The target was a GNAT family acetyltransferase from Eubacteriales.

Target sequence: MYLKELWLCNDNDIYALFQSFPANENGFMNEAKDMPRDIFKQWVQKSEQAAMGIGLPAWKVPQTTYVLFNNDNKAVGVFKLRHYLNENLRNGSGHIGFGIGAAFRRQGYATAGLKLCLEKAKERGIDLAYLSCYKYNTGSLKAMLNCGAYIDHEDEQEYYTRIPLK

Starting binder sequence: DHEFDFKDVPVPVAKDLADYIRMVLRKAKRSGPEERERLIRELLDQLEDAGYHRLAARVAAYAAEN

Backbone model:
């Protein structure tokens, strides 16, 4: 299985995955929900600009969106990697957010995809990956722990985790 | 009937971000259903991209109620 940068994906291979996510699930926002095919193709191509940091307001950082493909070359999940932390990310959602398509959950894809995404983070010089999840989202937490995460702190709603990449 | 309240967010919201959110929400209230949905979707996408998922969730709940 492998990660592929969103703008390098054939939009026909990933459209169904993006339509399978709700618009908002457990803090994972799917801006592509209900997009017509021509708008979706443009949206896929524009994701390269976000990774290059082009046109970002001061409250955003560059990020790369990856699609996880399984051994049958089916798109099964989405992983977002922010290239560095601003104040909001450091105290909140951190470097990495991810979602697995409902039909593909509880098959180890979250753990496997997160390991691959952490390799991408290490290549960028990230030594300590910041993540978070809602406390009720036990699937996300298990994937983080399986990748070597520790819980750094929590608030009423979320665990804030760290994964050393040395 | 009531305006969006920034008081209970877990991370401070800078003035320019708060102004952006207010501007989009006011424009959405004055728009027809299709344009309102487009504006809210775009706002939520921008907040998620910036890592404001808790704020995005509150904005989504507010928009659904108002």
């Amino acid at each position: 299985m492998y990660l592929k940068e969103l703008w390098l994906c054939n939009d026909n291979d990933i459209y169904a995955l993006f339509q399978s996510f709700p618009a908002n699930e457990n803090g994972f926002m799917n801006e592509a929900k209900d997009m017509p095919r021509d708008i979706f193709k443009q949206w896929v191509q524009k994701s390269e600009q976000a990774a290059m940091g082009i046109g970002l307001p001061a409250w955003k950082v560059p990020q790369t969106t990856y699609v996880l493909f399984n051994n049958d070359n089916k798109a099964v999940g989405v992983f977002k990697l922010r290239h560095y932390l601003n104040e909001n990310l450091r105290n909140g959602s951190g470097h990495i957010g991810f979602g697995i398509g409902a039909a593909f959950r509880r098959q180890g894809y979250a753990t496997a995809g997160l390991k691959l995404c952490l390799e991408k983070a290490k290549e960028r010089g990230i030594d300590l990956a910041y993540l978070s999840c809602y406390k009720y989202n036990t699937g996300s937490l298990k994937a983080m722990l399986n990748c070597g995460a520790y819980i750094d702190h929590e608030d009423e709603q979320e665990y804030y985790t760290r994964i050393p990449l040395k | 009937d009531h305006e969006f309240d920034f008081k209970d967010v877990p991370v401070p919201v800078a003035k320019d971000l708060a102004d952006y959110i207010r501007m989009v929400l006011r424009k959405a209230k004055r728009s027809g259903p299709e344009e309102r949905e487009r504006l809210i979707r775009e706002l939520l996408d921008q907040l998620e991209d910036a890592g404001y998922h808790r704020l995005a969730a509150r904005v989504a709940a507010y928009a659904a109620e108002n």

All structures and outcomes described here were predicted by computation, and none was checked by experiment.

## Variant 1: positions 16 and 44

Mutating the binder's aspartate 16 to proline and leucine 44 to alanine was computed to be unfavorable. Asp16, in helix 1, had grazed target Ala58 and Trp59, while Leu44, in helix 2, had rested against target Met29. The variant could not be placed reliably on the target. Proline lacks a backbone amide hydrogen and may have disturbed the helix. The starting design remained the running best.

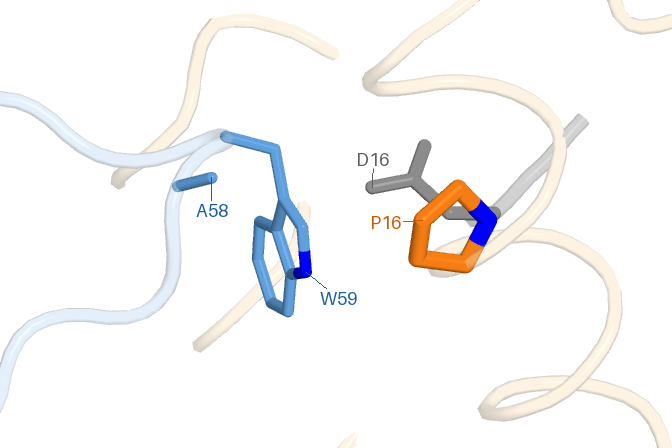
Aspartate 16 to proline near target Ala58 and Trp59, with the old side chain gray, the new one orange and target residues blue. Dashes in these pictures mark polar contacts in a single prediction; the discussion ignores those that don't recur across predictions.

## Variant 2: position 44

Leucine 44 to alanine alone left predicted affinity about the same and was not kept. The shorter side chain hardly reached target Met29, while binder Asp8 and Pro10 gained contacts elsewhere. This tolerance pointed to the proline as the likelier problem in the previous variant.

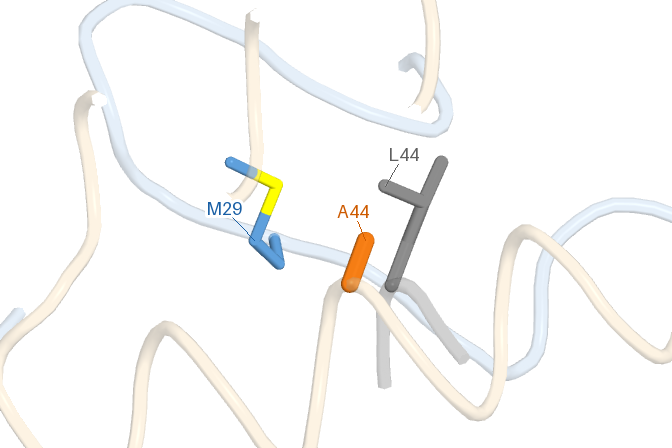
Leucine 44 to alanine beside target Met29.

## Variant 3: position 54

Arginine 54 to lysine, in helix 3, was computed to be neutral and was not carried forward. Lysine preserved the salt bridges to target Asp155 and Glu158, and hydrogen-bonded to target Tyr160 instead of Gln157. Either positive side chain seemed to suit this acidic patch.

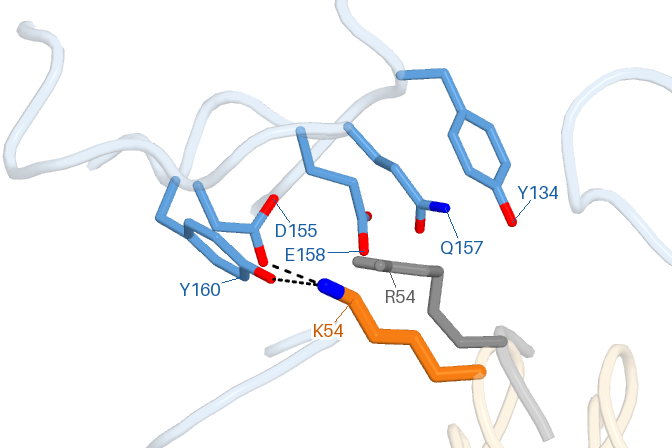
Arginine 54 to lysine among target Asp155, Gln157, Glu158 and Tyr160.

## Variant 4: positions 17 and 44

The calculation neither favored nor disfavored leucine 17 to valine with leucine 44 to arginine. Valine maintained the hydrophobic contact from helix 1 to target Trp59, whereas arginine lost target Met29 and found no stable partner. The binder also sat differently on the target. Neither mutation was retained.

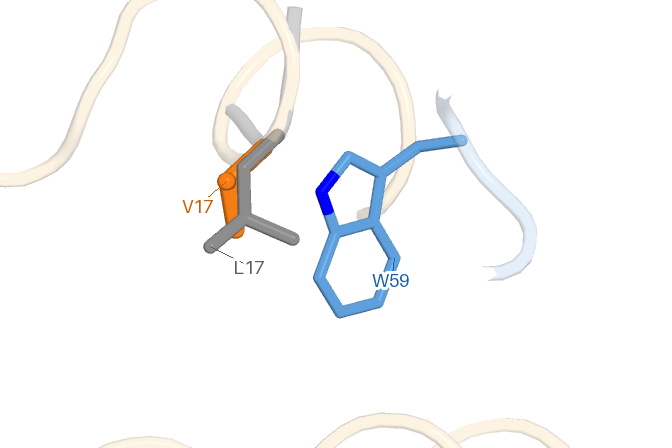
Leucine 17 to valine beside target Trp59, with the old binder laid onto the new pose.

## Variant 5: positions 41 and 57

Predicted affinity decreased with arginine 41 to asparagine and alanine 57 to leucine. Arg41, in helix 2, had lain against target Lys33 and hydrogen-bonded to its backbone; Ala57, in helix 3, had no consistent partner. With no dependable model of the new complex, the loss could not be assigned to either mutation, and both were dropped.

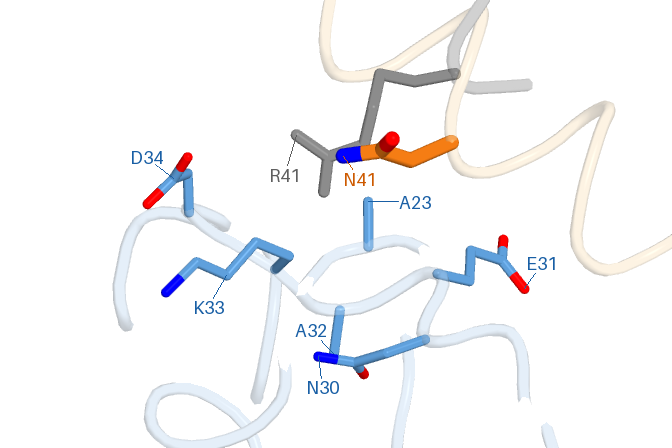
Arginine 41 to asparagine near target Ala23, Glu31, Lys33 and Asp34.

## Variant 6: positions 14 and 46

Alanine 14 to proline with glutamine 46 to glutamate was predicted to boost binding. In helix 2, Glu46 replaced a hydrogen bond to target Lys60 with a salt bridge, although it lost contact with target Trp59 and lay near the like charge of Glu31. Binder Pro14 newly brushed that tryptophan. Charge pairing or a stiffer loop at position 14 may have helped, and both mutations entered the running best.

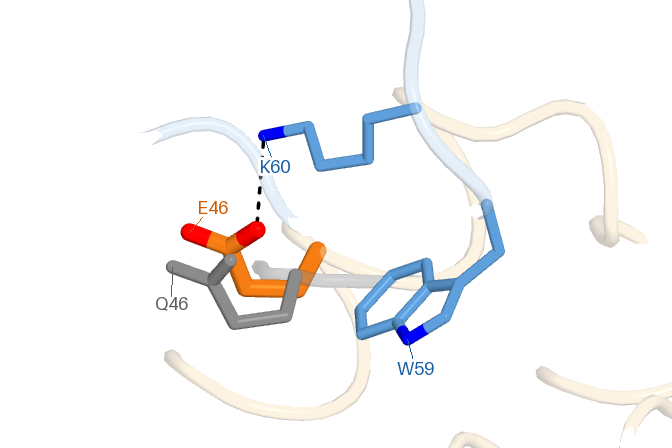
Glutamine 46 to glutamate beside target Trp59 and Lys60.

## Variant 7: positions 17 and 49

Leucine 17 to methionine with aspartate 49 to asparagine was strongly disfavored by the calculation and was discarded. Leu17 had contacted target Trp59, and Asp49, in helix 2, had formed a salt bridge with target Lys80 and a hydrogen bond to Gln63. Removing that charge was a plausible cause, but the new complex was too uncertain to confirm it.

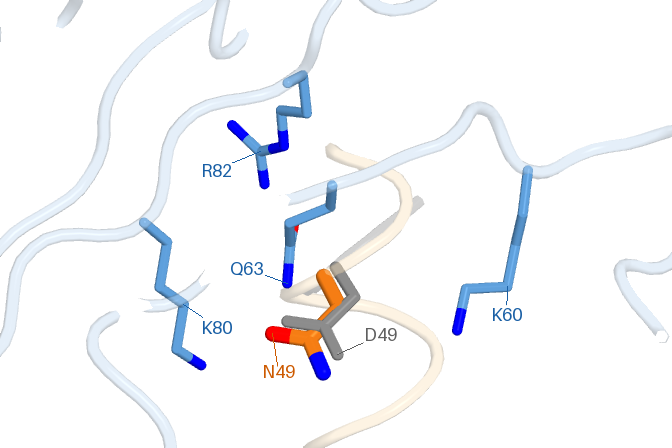
Aspartate 49 to asparagine near target Lys60, Gln63, Lys80 and Arg82, with the variant laid onto the earlier pose.

## Variant 8: positions 42 and 52

Changing glutamate 42 to proline and tyrosine 52 to arginine was predicted to diminish binding, so the running best stood. Glu42 had touched target Glu31, and the loop residue Tyr52 had leaned on target Asn88. No clear binding geometry emerged. Proline may have distorted helix 2, or arginine may have replaced the aromatic ring poorly.

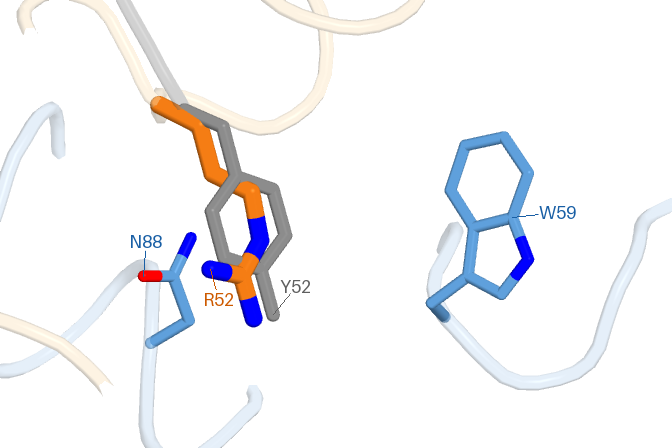
Tyrosine 52 to arginine near target Trp59 and Asn88, with the variant laid onto the earlier pose.

## Variant 9: position 47

Leucine 47 to isoleucine was computed to be unfavorable and was set aside. Leu47 had no persistent target contact and the variant's placement was uncertain, so contacts did not explain the result. Isoleucine branches near the backbone and may have fitted helix 2 less well.

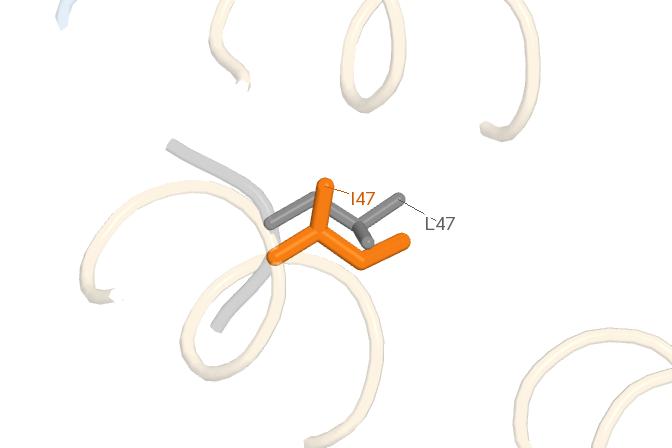
Leucine 47 to isoleucine, with no target residue close enough to be drawn.

## Variant 10: position 57

Predicted affinity increased on mutating alanine 57 to glutamate. Where alanine had made no lasting contact, glutamate reached from helix 3 to hydrogen-bond with target Tyr134 and the backbone of target Gly27. Its length and hydrogen-bond acceptors probably let it engage polar groups that a methyl group could not. Glu57 joined the running best.

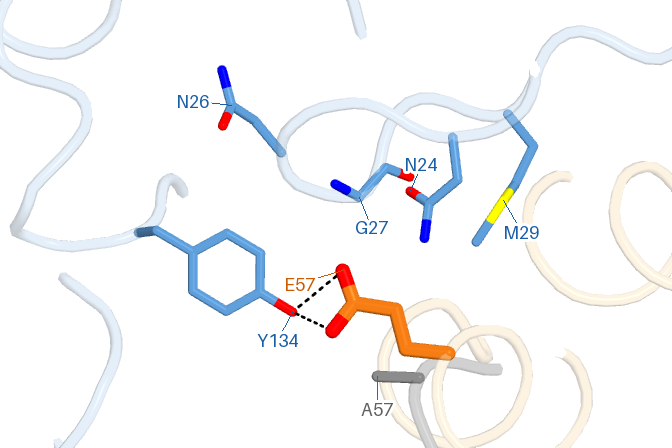
Alanine 57 to glutamate among target Asn24, Gly27 and Tyr134.

## Variant 11: positions 37 and 54

Glutamate 37 to tyrosine with arginine 54 to valine was computed to be highly unfavorable and was not kept. Glu37, in helix 2, had sat near the like charge of target Asp34, while Arg54 had paired with target Asp155 and Glu158. The variant had no reliable pose, but valine cannot form salt bridges, which made position 54 the likelier cause.

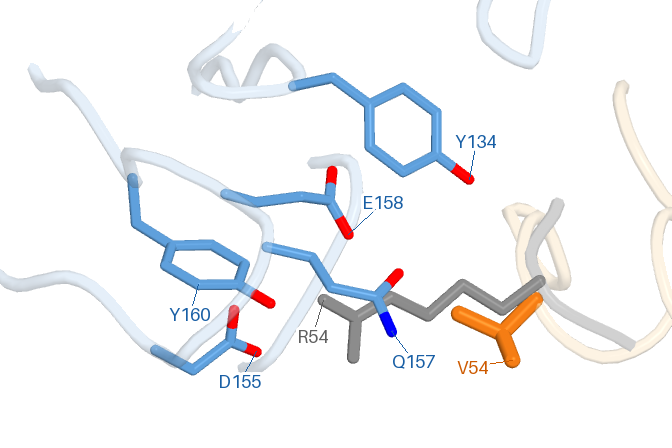
Arginine 54 to valine near target Asp155 and Glu158, with the variant laid onto the earlier pose.

## Variant 12: positions 45 and 53

The calculation favored aspartate 45 to serine with histidine 53 to glutamine, making this the running best. Ser45, in helix 2, gave up a salt bridge to target Lys80 but removed a negative charge beside target Glu31. Gln53, in helix 3, only skimmed target Ser93 and Glu158, with which histidine had hydrogen-bonded. Binder Glu48 meanwhile gained a salt bridge to target Arg82. That pairing and reduced repulsion may have outweighed the losses.

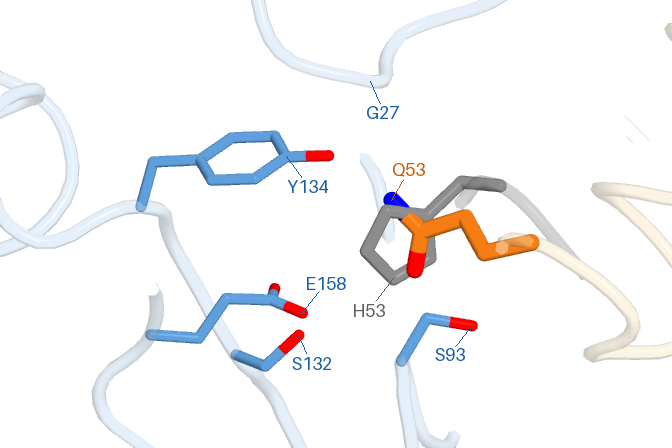
Histidine 53 to glutamine among target Gly27, Ser93, Tyr134 and Glu158.

## Variant 13: positions 17 and 41

Leucine 17 to valine with arginine 41 to tyrosine was computed to be favorable, and both were carried forward. Val17 still met target Trp59. Tyr41 lost arginine's salt bridge to target Asp34 and its backbone bond to target Lys33, but lay across target Ala23, Glu31 and Lys33. A broad ring may suit that surface, although its effect was not isolated.

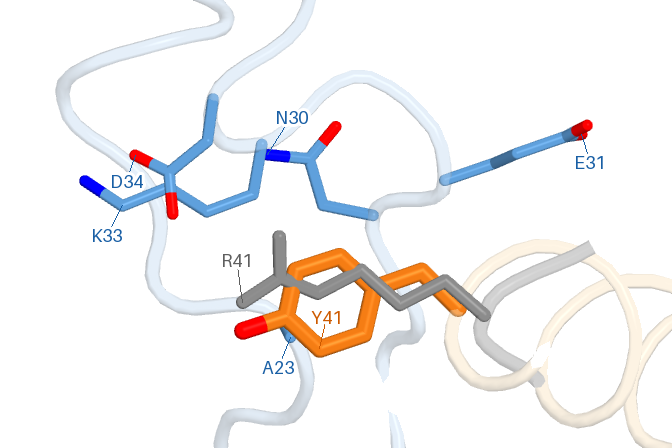
Arginine 41 to tyrosine beside target Ala23, Glu31, Lys33 and Asp34.

## Variant 14: positions 50 and 57

With alanine 50 to methionine and glutamate 57 to threonine, predicted affinity decreased sharply. Met50, at the end of helix 2, retained contact with target Trp59, but binder Asp16, Val17 and Tyr20 all lost it, suggesting that the added bulk displaced helix 1. Thr57 lacked the hydrogen bonds that glutamate now made to target Asn24 and Tyr134. The running best was unchanged.

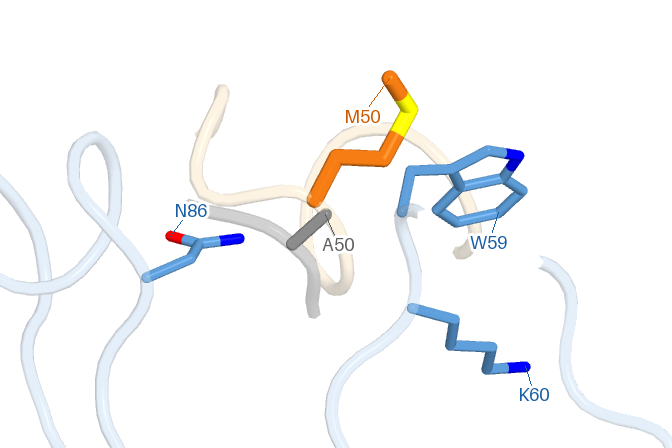
Alanine 50 to methionine near target Trp59, Lys60 and Asn86.

## Variant 15: positions 48 and 57

Glutamate 48 to leucine with glutamate 57 to alanine was predicted to diminish binding greatly and was rejected. Leu48, in helix 2, still touched target Met29 but lost the hydrogen bond to its backbone and the salt bridges to target Lys80 and Arg82. Ala57 no longer engaged target Asn24 or Tyr134. Both mutations thus removed polar anchors.

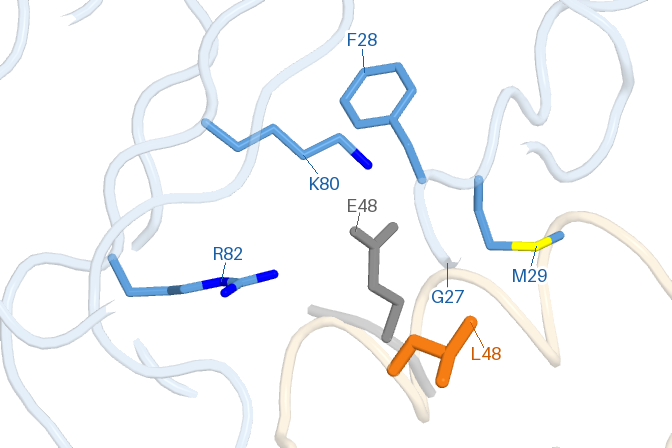
Glutamate 48 to leucine among target Met29, Lys80 and Arg82.

## Variant 16: positions 38 and 48

The calculation strongly disfavored arginine 38 to tryptophan with glutamate 48 to glutamine, and neither was retained. Trp38, in helix 2, contacted target Pro36 instead of Ile39. Gln48 preserved the contacts with target Met29 but not the salt bridges to Lys80 and Arg82. Because glutamine resembles glutamate in shape, this suggested that the charge mattered, though tryptophan may have contributed.

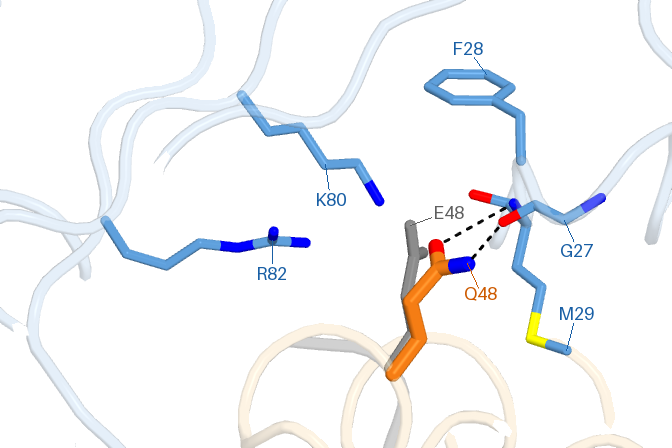
Glutamate 48 to glutamine among target Gly27, Met29, Lys80 and Arg82.

## Variant 17: positions 48 and 54

A large decrease in predicted affinity followed glutamate 48 to leucine with arginine 54 to histidine. Leu48 again kept only its packing against target Met29. Histidine, shorter than arginine and mostly uncharged, lost hold of target Asp155, Gln157, Glu158 and Tyr160. Losing charge pairing at separate sites probably explained the result, and the running best stood.

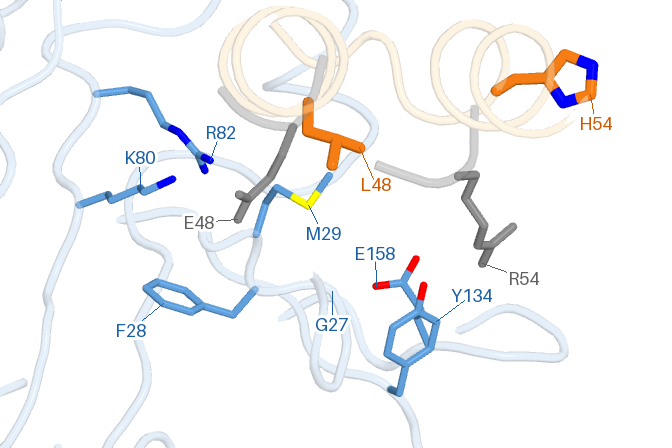
Glutamate 48 to leucine and arginine 54 to histidine, with target Met29, Lys80, Arg82 and Glu158.

## Variant 18: positions 44 and 57

Leucine 44 to alanine with glutamate 57 to alanine was computed to be unfavorable and was dropped. Ala44 made only glancing contact with target Met29, and Ala57 lost the hydrogen bonds to target Asn24 and Tyr134. Earlier single mutations had shown Ala44 to be neutral and Glu57 favorable, so position 57 was the probable cause.

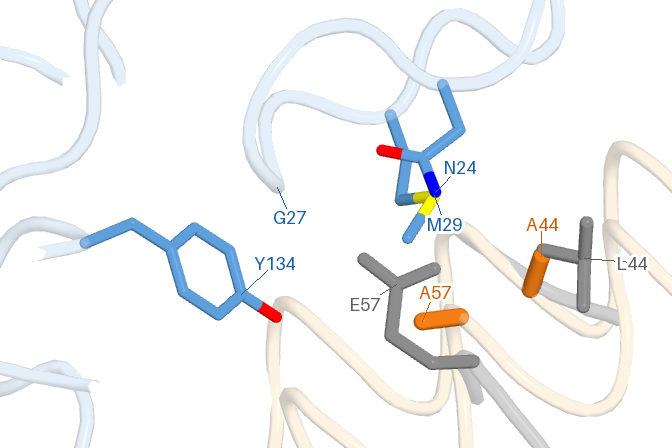
Glutamate 57 to alanine and leucine 44 to alanine, with target Asn24, Met29 and Tyr134.

## Variant 19: positions 20 and 41

Tyrosine 20 to glutamate with tyrosine 41 to leucine was disfavored by the calculation and was not kept. Glu20, in helix 1, still touched target Trp59 but offered it a charged group instead of a ring. Leu41 retained target Ala23 while losing Glu31 and Lys33. Less aromatic packing at either position could have been responsible.

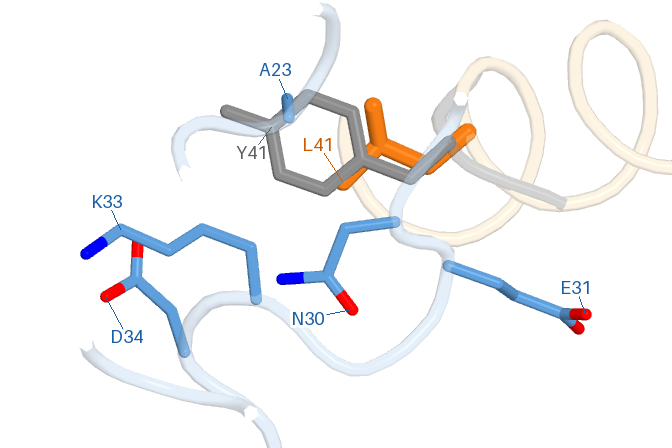
Tyrosine 41 to leucine beside target Ala23, Glu31 and Lys33.

## The final design and the target's preferences

Variant 13 was the best overall, with a predicted affinity far above that of the starting design. Its new residues were Pro14, Val17, Tyr41, Ser45, Glu46, Gln53 and Glu57.

Final binder sequence: DHEFDFKDVPVPVPKDVADYIRMVLRKAKRSGPEERERLIYELLSELEDAGYQRLAERVAAYAAEN

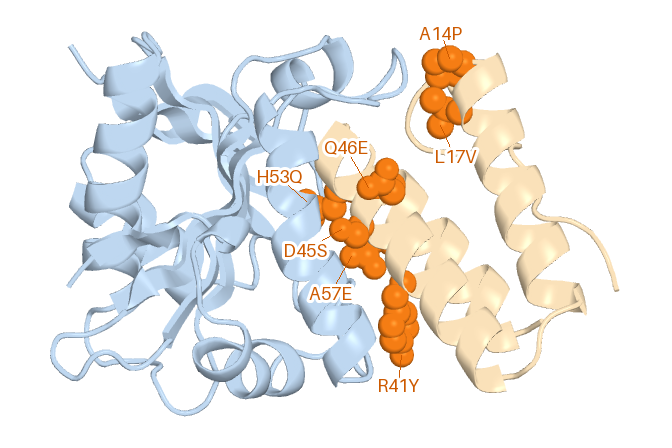
The whole final complex, with the target pale blue, the binder pale orange and side chains that differ from the start as orange spheres.

The predictions favored a binder that complemented the target's charged patches. Acidic side chains at binder positions 48 and 49 paired with target Lys80 and Arg82, and another at 46 paired with target Lys60. Position 54 called for arginine or lysine opposite target Asp155 and Glu158. Glutamate at 57, reaching target Asn24 and Tyr134, gave the only gain traced to a single mutation.

Around these anchors, the favored designs met target Trp59 with an aliphatic residue at binder position 17, tyrosine at 20 and a small alanine at 50. They also came to place an aromatic ring at 41 and an uncharged serine at 45 near target Glu31, although these preferences rested on paired mutations. The predictions argued against neutralizing binder positions 48, 49 or 54, shortening 57, enlarging 50, putting isoleucine at 47, or introducing proline at helical positions 16 and 42.